The target was elongation factor 1-beta from Candidatus Lokiarchaeota.

Target sequence: MTENKPKKKKGPKTLLGVFEIIPDDMEGLDELMEKIIKPTVEKADGIVETYRVQDIAFGAKKIIARIILKERDGGTQPLEDALMGLEEVQRAECSMVSIIS

Starting antibody Fv, numbered sequentially along each chain: VH: EVQLQESGPSLVKPSQTLSLTCSVTGDSVTKSSLSWIRKFPGNKLEYMGYIKSSGYILYHPSLKSRISITRDTSKNQYYLQLNSVTTEDTATYYCARRSGLYWGQGTSVTVSS VL: DIVLTQSPATLSVTPGDSVSLSCRASQSVVQPLHWYQQKSHESPRLLIKYASTLLSGIPSRFSGSGSGTDFTLSINSVETEDFGMYFCQQVFYQPRTFGGGTKLEIK

In silico complex, binder last:
């Protein structure tokens, strides 16, 4: 015997993650972002809202990307892992997560 | 100028461990990943895996049980070990850097009794 | 694993001909597909990144196009130094995979 009243479904919350990405090659970063990082984010059902390139030191650079995600199992870690799986990315980590809806 | 040089034995017996070294010179302060690729007789290329400057490693799933990629950052050398080799591991082995922008000359390895 | 099928396997041409080499992926790889040249007794040389971006120092007679599953490397007016093997590589999915190659040879 089952009670079939539909449960009220809450939609997943919308998250804004700030991702810090250290590229493998410091040249061609806009192309890296457009041709591989954004598609990788989109495959994970995310959207790159904006990004900027920050110079660190001695020619080293970091991409700071604001990525919109729906709340999901593992939070931002599955996307961090996907980005870390790219040879073109030396390191990727989410430094800040906010709920924006 | 970036230069890569593979070295190691040219002949290895079946069931032994293949050990190769990749020596890298001329790289800038910007560090990049190092990958290993092999080319079989018949021109088939296989991406074996890579190691990032952070130490993160990814292996081709078919090799995962037999492969080890390591490095010595003070010598700027990278190492490939492939355990339990068979004649099917006969290939030319390359190291590559910056997602294939630089390749070594390759070293030919024959696995034969 | 993503299978890349290159065709034709061998392409015989006379210097001055213009040619197109095909690489077809078993599923969409979006655009992260690279092209390499390998001449006899040499290491692979990266020609094109991301389907269409020509690397610095590569002659402008080389170009690339395509996205998704169908990719093309074009050589406008083949020169004698262009003969050799050409490989495509997808870098969107793990494991990264190469095509079987196209041999460009003199007719």

All structures and effects on binding described here were computed, not measured.

The first step combined heavy-chain S35G/Y56A/S99N, and predicted recognition of the target was poorer than in the starting design. Heavy-chain Y56 in CDR-H2 had rested against target M84; alanine gave up that contact, and heavy-chain K52 stopped packing there too. N99 still hydrogen-bonded to target E88 but lost the serine's packing, while G35 gave up only a marginal contact. Uncovering the hydrophobic methionine was one plausible cost, and the start remained the working design.

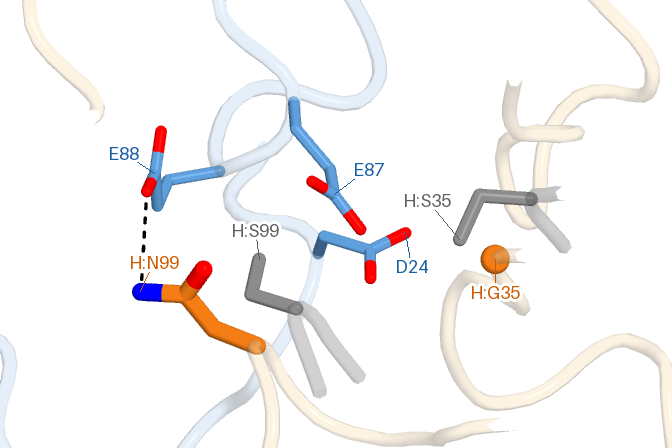
Heavy-chain S99N and S35G near target D24, E87 and E88, with old side chains gray, new ones orange and target residues blue. Only one of the repeated predictions is pictured each time, with dashes for its possible hydrogen bonds; the discussion ignores those that don't recur across predictions.

Heavy-chain Y50V/S99H with light-chain T53A left predicted binding about where it was. Valine stayed against target E87 but could not replace the tyrosine's hydrogen bond to the G85 backbone, and alanine lost the threonine's bond to target E31. H99 traded a bond to target E88 for one to D24 and lay against D24, E87 and E88. Gains and losses may have cancelled, and the edits were not kept.

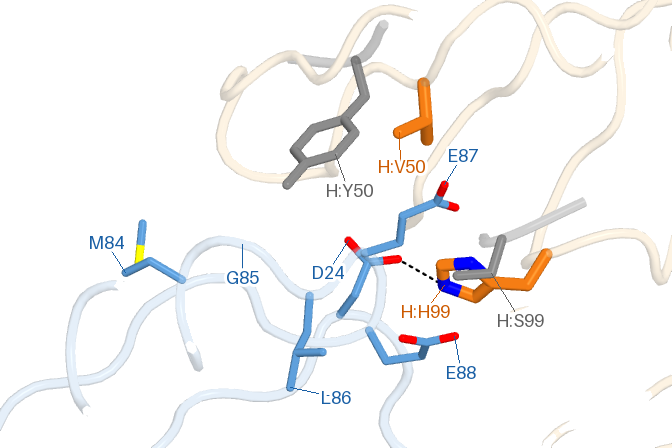
Heavy-chain S99H and Y50V beside target D24 and the M84 to E88 stretch.

With heavy-chain S33Y/Y56F and light-chain P32R, the modelled grip loosened sharply. The original residues had hydrogen-bonded to target D24 and E87, covered M84 and leaned on I36, respectively. The variant could not be placed reliably on the target, so crowding by the larger tyrosine and arginine was only a guess. It was dropped.

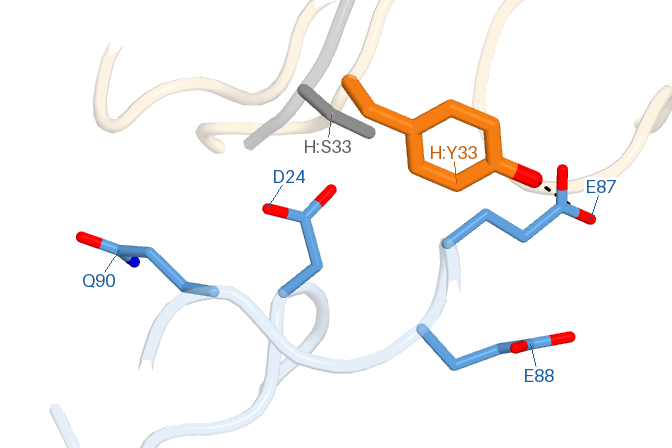
Heavy-chain S33Y with target D24, E87, E88 and Q90.

In the light-chain Y93R/Q94K variant, predicted recognition was far poorer than in the working design. K94 preserved the hydrogen bond from CDR-L3 to the target G85 backbone. Y93, however, had lain along target K43, and arginine brought a positive charge close to that lysine. Repulsion was a likely contributor, and neither edit was retained.

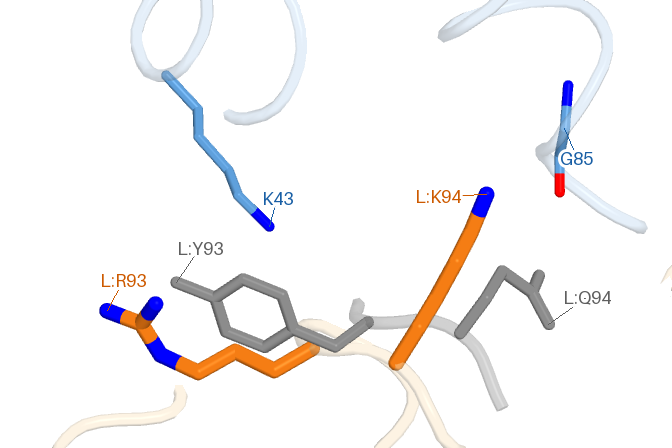
Light-chain Q94K and Y93R near target K43 and G85.

Light-chain Y50Q/F92L/Y93D severely impaired predicted binding and was set aside. It removed the aromatic rings that had covered target E31, K35, P39 and K43 along a helix. Aspartate might in principle have paired with K43, but no dependable bound structure emerged to show this or to apportion the loss.

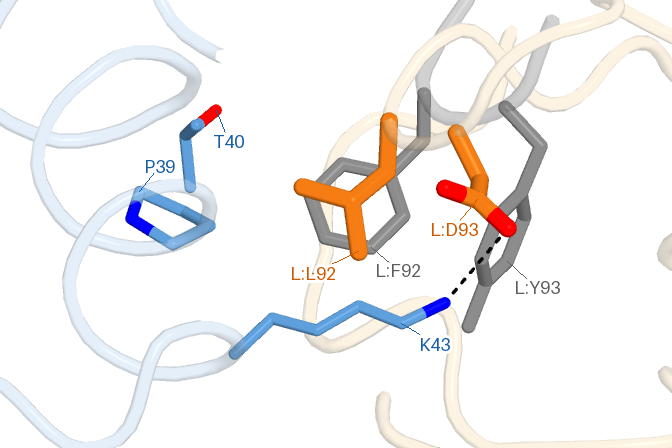
Light-chain F92L and Y93D with target P39, T40 and K43.

The computed grip of the light-chain Q94N variant tightened, and it became the working design. Both amides hydrogen-bonded to the target G85 backbone, so the contacts did not explain the gain. The shorter asparagine may have made the bond with less flexibility to give up.

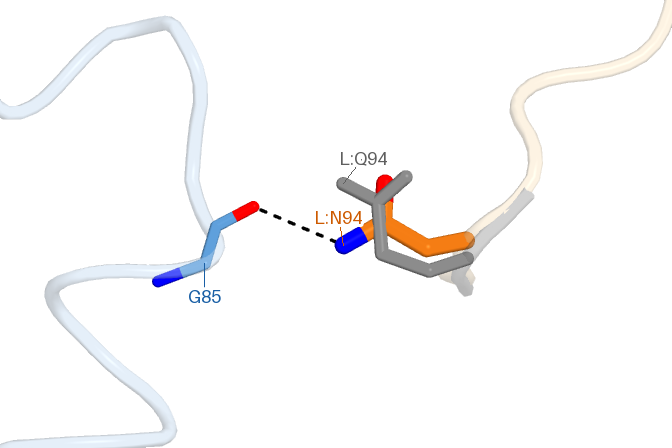
Light-chain Q94N beside target G85.

In the heavy-chain K52V variant, predicted recognition was poorer. The CDR-H2 lysine had hydrogen-bonded to the backbone of target M84, L86 and V89, an arrangement suited to an ammonium group among carbonyl oxygens. Valine packed against target E87 and Q90 but had no side-chain donor. Those lost bonds probably explained the decline, and lysine stayed.

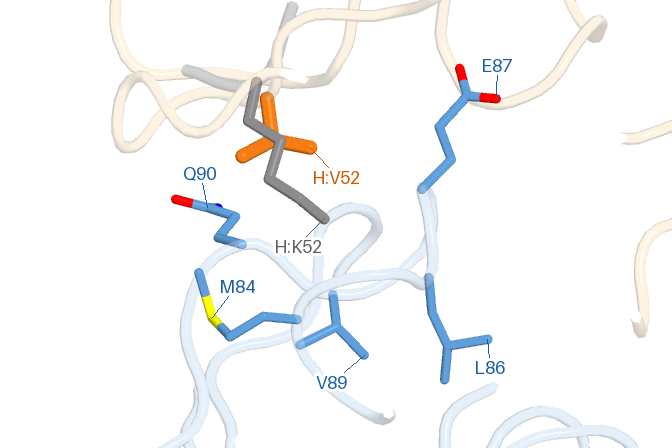
Heavy-chain K52V with target M84, L86, E87, V89 and Q90.

Heavy-chain Y56F/L58Y with light-chain F92L impaired predicted binding and was not adopted. F56 still covered target M84, and Y58 lost only a glancing contact with G85. L92 kept the packing against target P39, T40 and K43 and added a hydrogen bond to K43 through its own backbone. These contacts offered no clear reason for the loss.

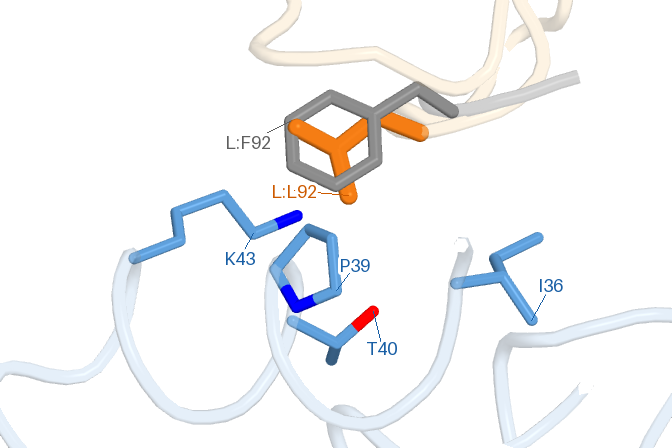
Light-chain F92L near target I36, P39, T40 and K43.

With heavy-chain Y50W/K52G and light-chain Y50F, the modelled grip loosened. Tryptophan spread over target G85, L86 and E87 but lost the bond to G85, while light-chain F50 added I36 to its contacts with target E31 and K35. Glycine abandoned all the lysine's contacts. As with K52V, extra packing apparently failed to replace bonds to the target backbone, and the working design stood.

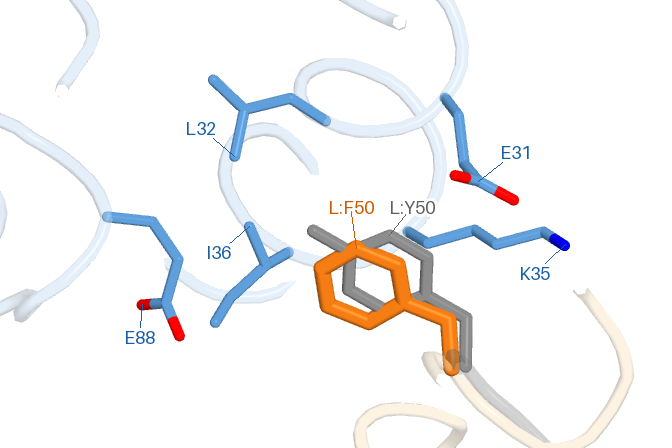
Light-chain Y50F with target E31, L32, K35, I36 and E88.

In the heavy-chain S32H/S54I variant, predicted recognition improved, and both edits were carried forward. S32 in CDR-H1 had hydrogen-bonded to target D24; histidine bonded to that residue's backbone and also laid its ring against it. I54 only brushed target M84, Q90 and R91, where serine had brushed Q90. The histidine's fuller contact seemed the likelier cause, though neither edit was tested alone.

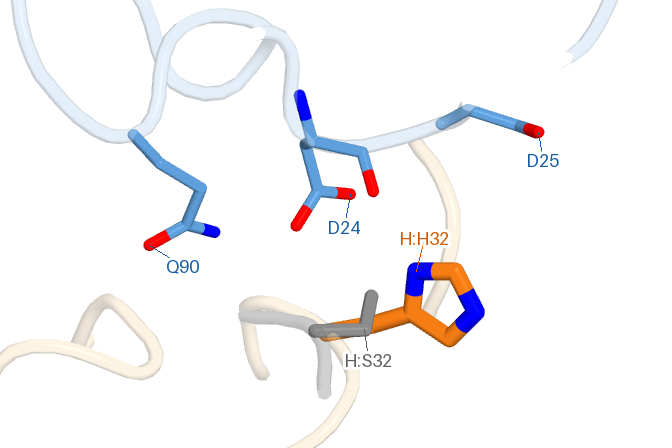
Heavy-chain S32H near target D24, D25 and Q90.

Heavy-chain S33T with light-chain P32A/F92L improved predicted binding and gave a new working design. T33 lost a side-chain bond to target D24 but kept its backbone bond there and its bond to Q90, and added packing against E87. A32 largely withdrew from target I36. L92 stayed on target P39 and exchanged packing on K43 for a hydrogen bond from its own backbone. Heavy-chain I54 also settled against target M84. The credit could not be divided, especially as F92L had also appeared in poorer variants.

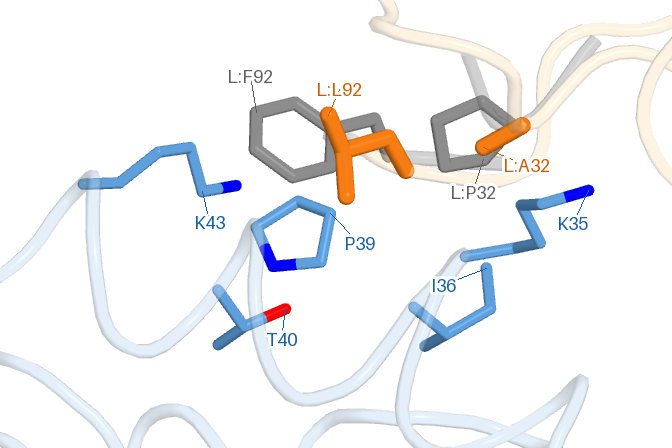
Light-chain F92L and P32A with target K35, I36, P39, T40 and K43.

The computed grip of the light-chain Q31E variant neither tightened nor loosened appreciably. Glutamate kept the CDR-L1 glutamine's packing against target K35 and added a salt bridge. The cost of stripping water from the charges may have offset their attraction, and glutamine was retained.

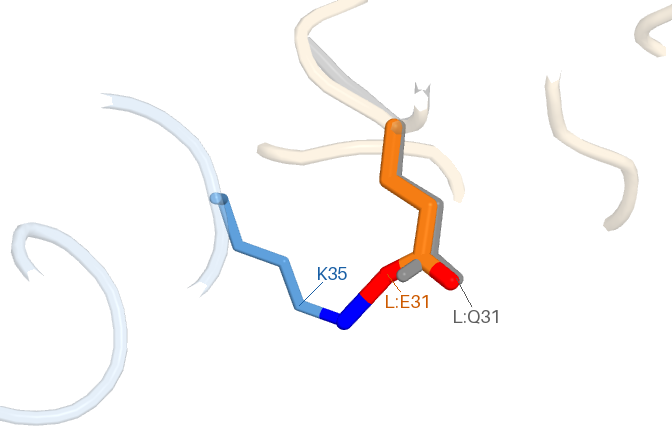
Light-chain Q31E beside target K35.

With heavy-chain S99G and light-chain Y50T, predicted recognition about equalled that of the working design, which was left unchanged. G99 lost the bond to target E88 but bonded to E87 through its backbone. T50 preserved the packing against target E31, K35 and I36 and added hydrogen bonds to E31 and K35. A ring was apparently dispensable at this CDR-L2 position, at least in this combination.

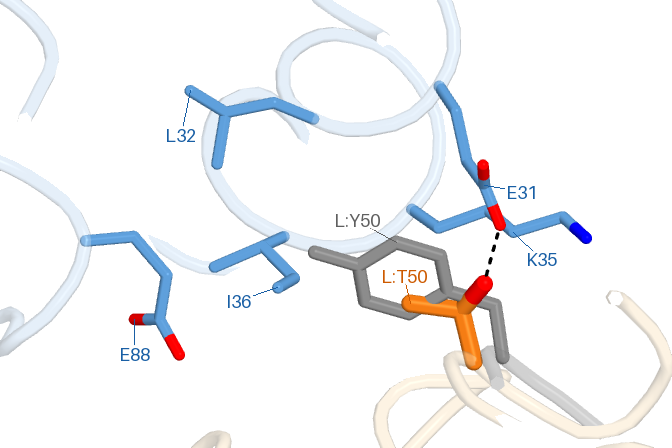
Light-chain Y50T near target E31, L32, K35, I36 and E88.

Heavy-chain I54Q hardly moved predicted binding and was not kept. Glutamine gave up the isoleucine's packing against target M84 and only grazed Q90 and R91, suggesting that this hydrophobic contact contributed little.

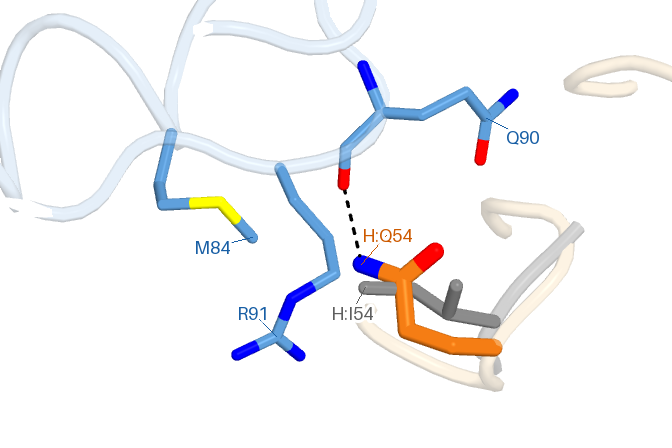
Heavy-chain I54Q with target M84, Q90 and R91.

With heavy-chain K31L and light-chain Y50D/Y93R, the modelled grip loosened greatly. Heavy-chain position 31 remained on the fringe of target D24. D50 lost contact with target I36 and put a negative charge near E31, while R93 again put a positive one near K43, and light-chain L92 lost its bond to that lysine. The like-charge pairings were the probable cause, and the variant was discarded.

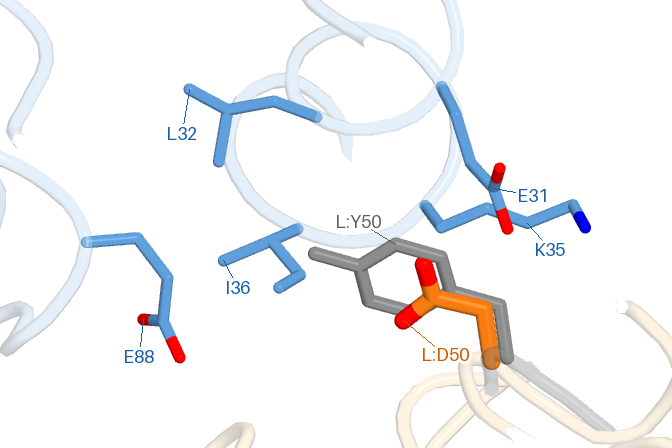
Light-chain Y50D near target E31, L32, K35, I36 and E88.

In the variant with heavy-chain Y50L and light-chain Q31D, predicted recognition was essentially unchanged. Leucine, like valine earlier, stayed against target E87 without bonding to G85. Aspartate formed a salt bridge with target K35, as glutamate had. Either both changes mattered little or they offset each other, and neither was adopted.

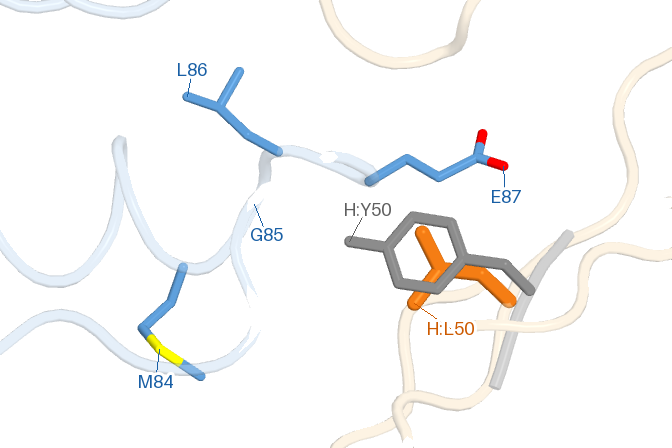
Heavy-chain Y50L with target M84, G85, L86 and E87.

The best design overall carried heavy-chain S32H/S33T/S54I and light-chain P32A/F92L/Q94N. Its interface was modelled with confidence, and it was predicted to bind far better than the start.

Final sequence: VH: EVQLQESGPSLVKPSQTLSLTCSVTGDSVTKHTLSWIRKFPGNKLEYMGYIKSIGYILYHPSLKSRISITRDTSKNQYYLQLNSVTTEDTATYYCARRSGLYWGQGTSVTVSS VL: DIVLTQSPATLSVTPGDSVSLSCRASQSVVQALHWYQQKSHESPRLLIKYASTLLSGIPSRFSGSGSGTDFTLSINSVETEDFGMYFCQQVLYNPRTFGGGTKLEIK

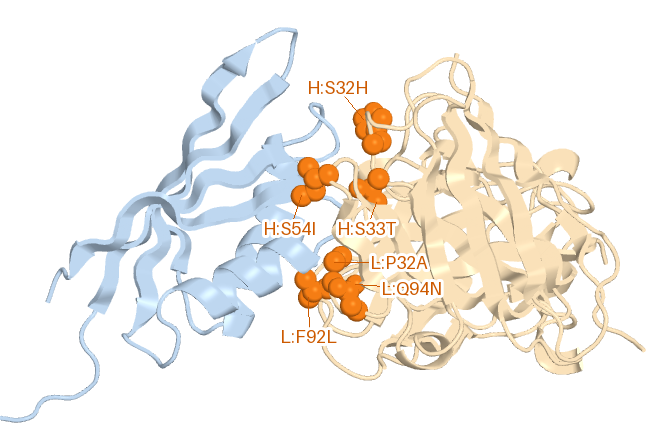
The whole final complex, with the target pale blue, the binder pale orange and side chains that differ from the start as orange spheres.

Overall, the predictions favored hydrogen bonds to the target backbone from M84 to V89, supplied by lysine at heavy-chain 52 and a short amide at light-chain 94. The target's acidic loops were met by heavy-chain R98 at D25 and E27, light-chain R96 at E87 and E88, and the hydroxyl of heavy-chain Y47 at E87. These three were never edited, so their importance was inferred from contacts alone. Near target D24, the favored design had histidine at heavy-chain 32 and a small hydroxyl residue at 33.

The predictions also favored keeping tyrosine at heavy-chain 56 over target M84, and uncharged packing along the target helix: tyrosine or threonine at light-chain 50, leucine at 92 and tyrosine at 93. Heavy-chain 50, 54 and 99 tolerated some substitutions, and salt bridges to target K35 brought no clear gain. The changes to avoid were removing heavy-chain K52, stripping several light-chain aromatics at once, and placing like charges beside target E31 or K43.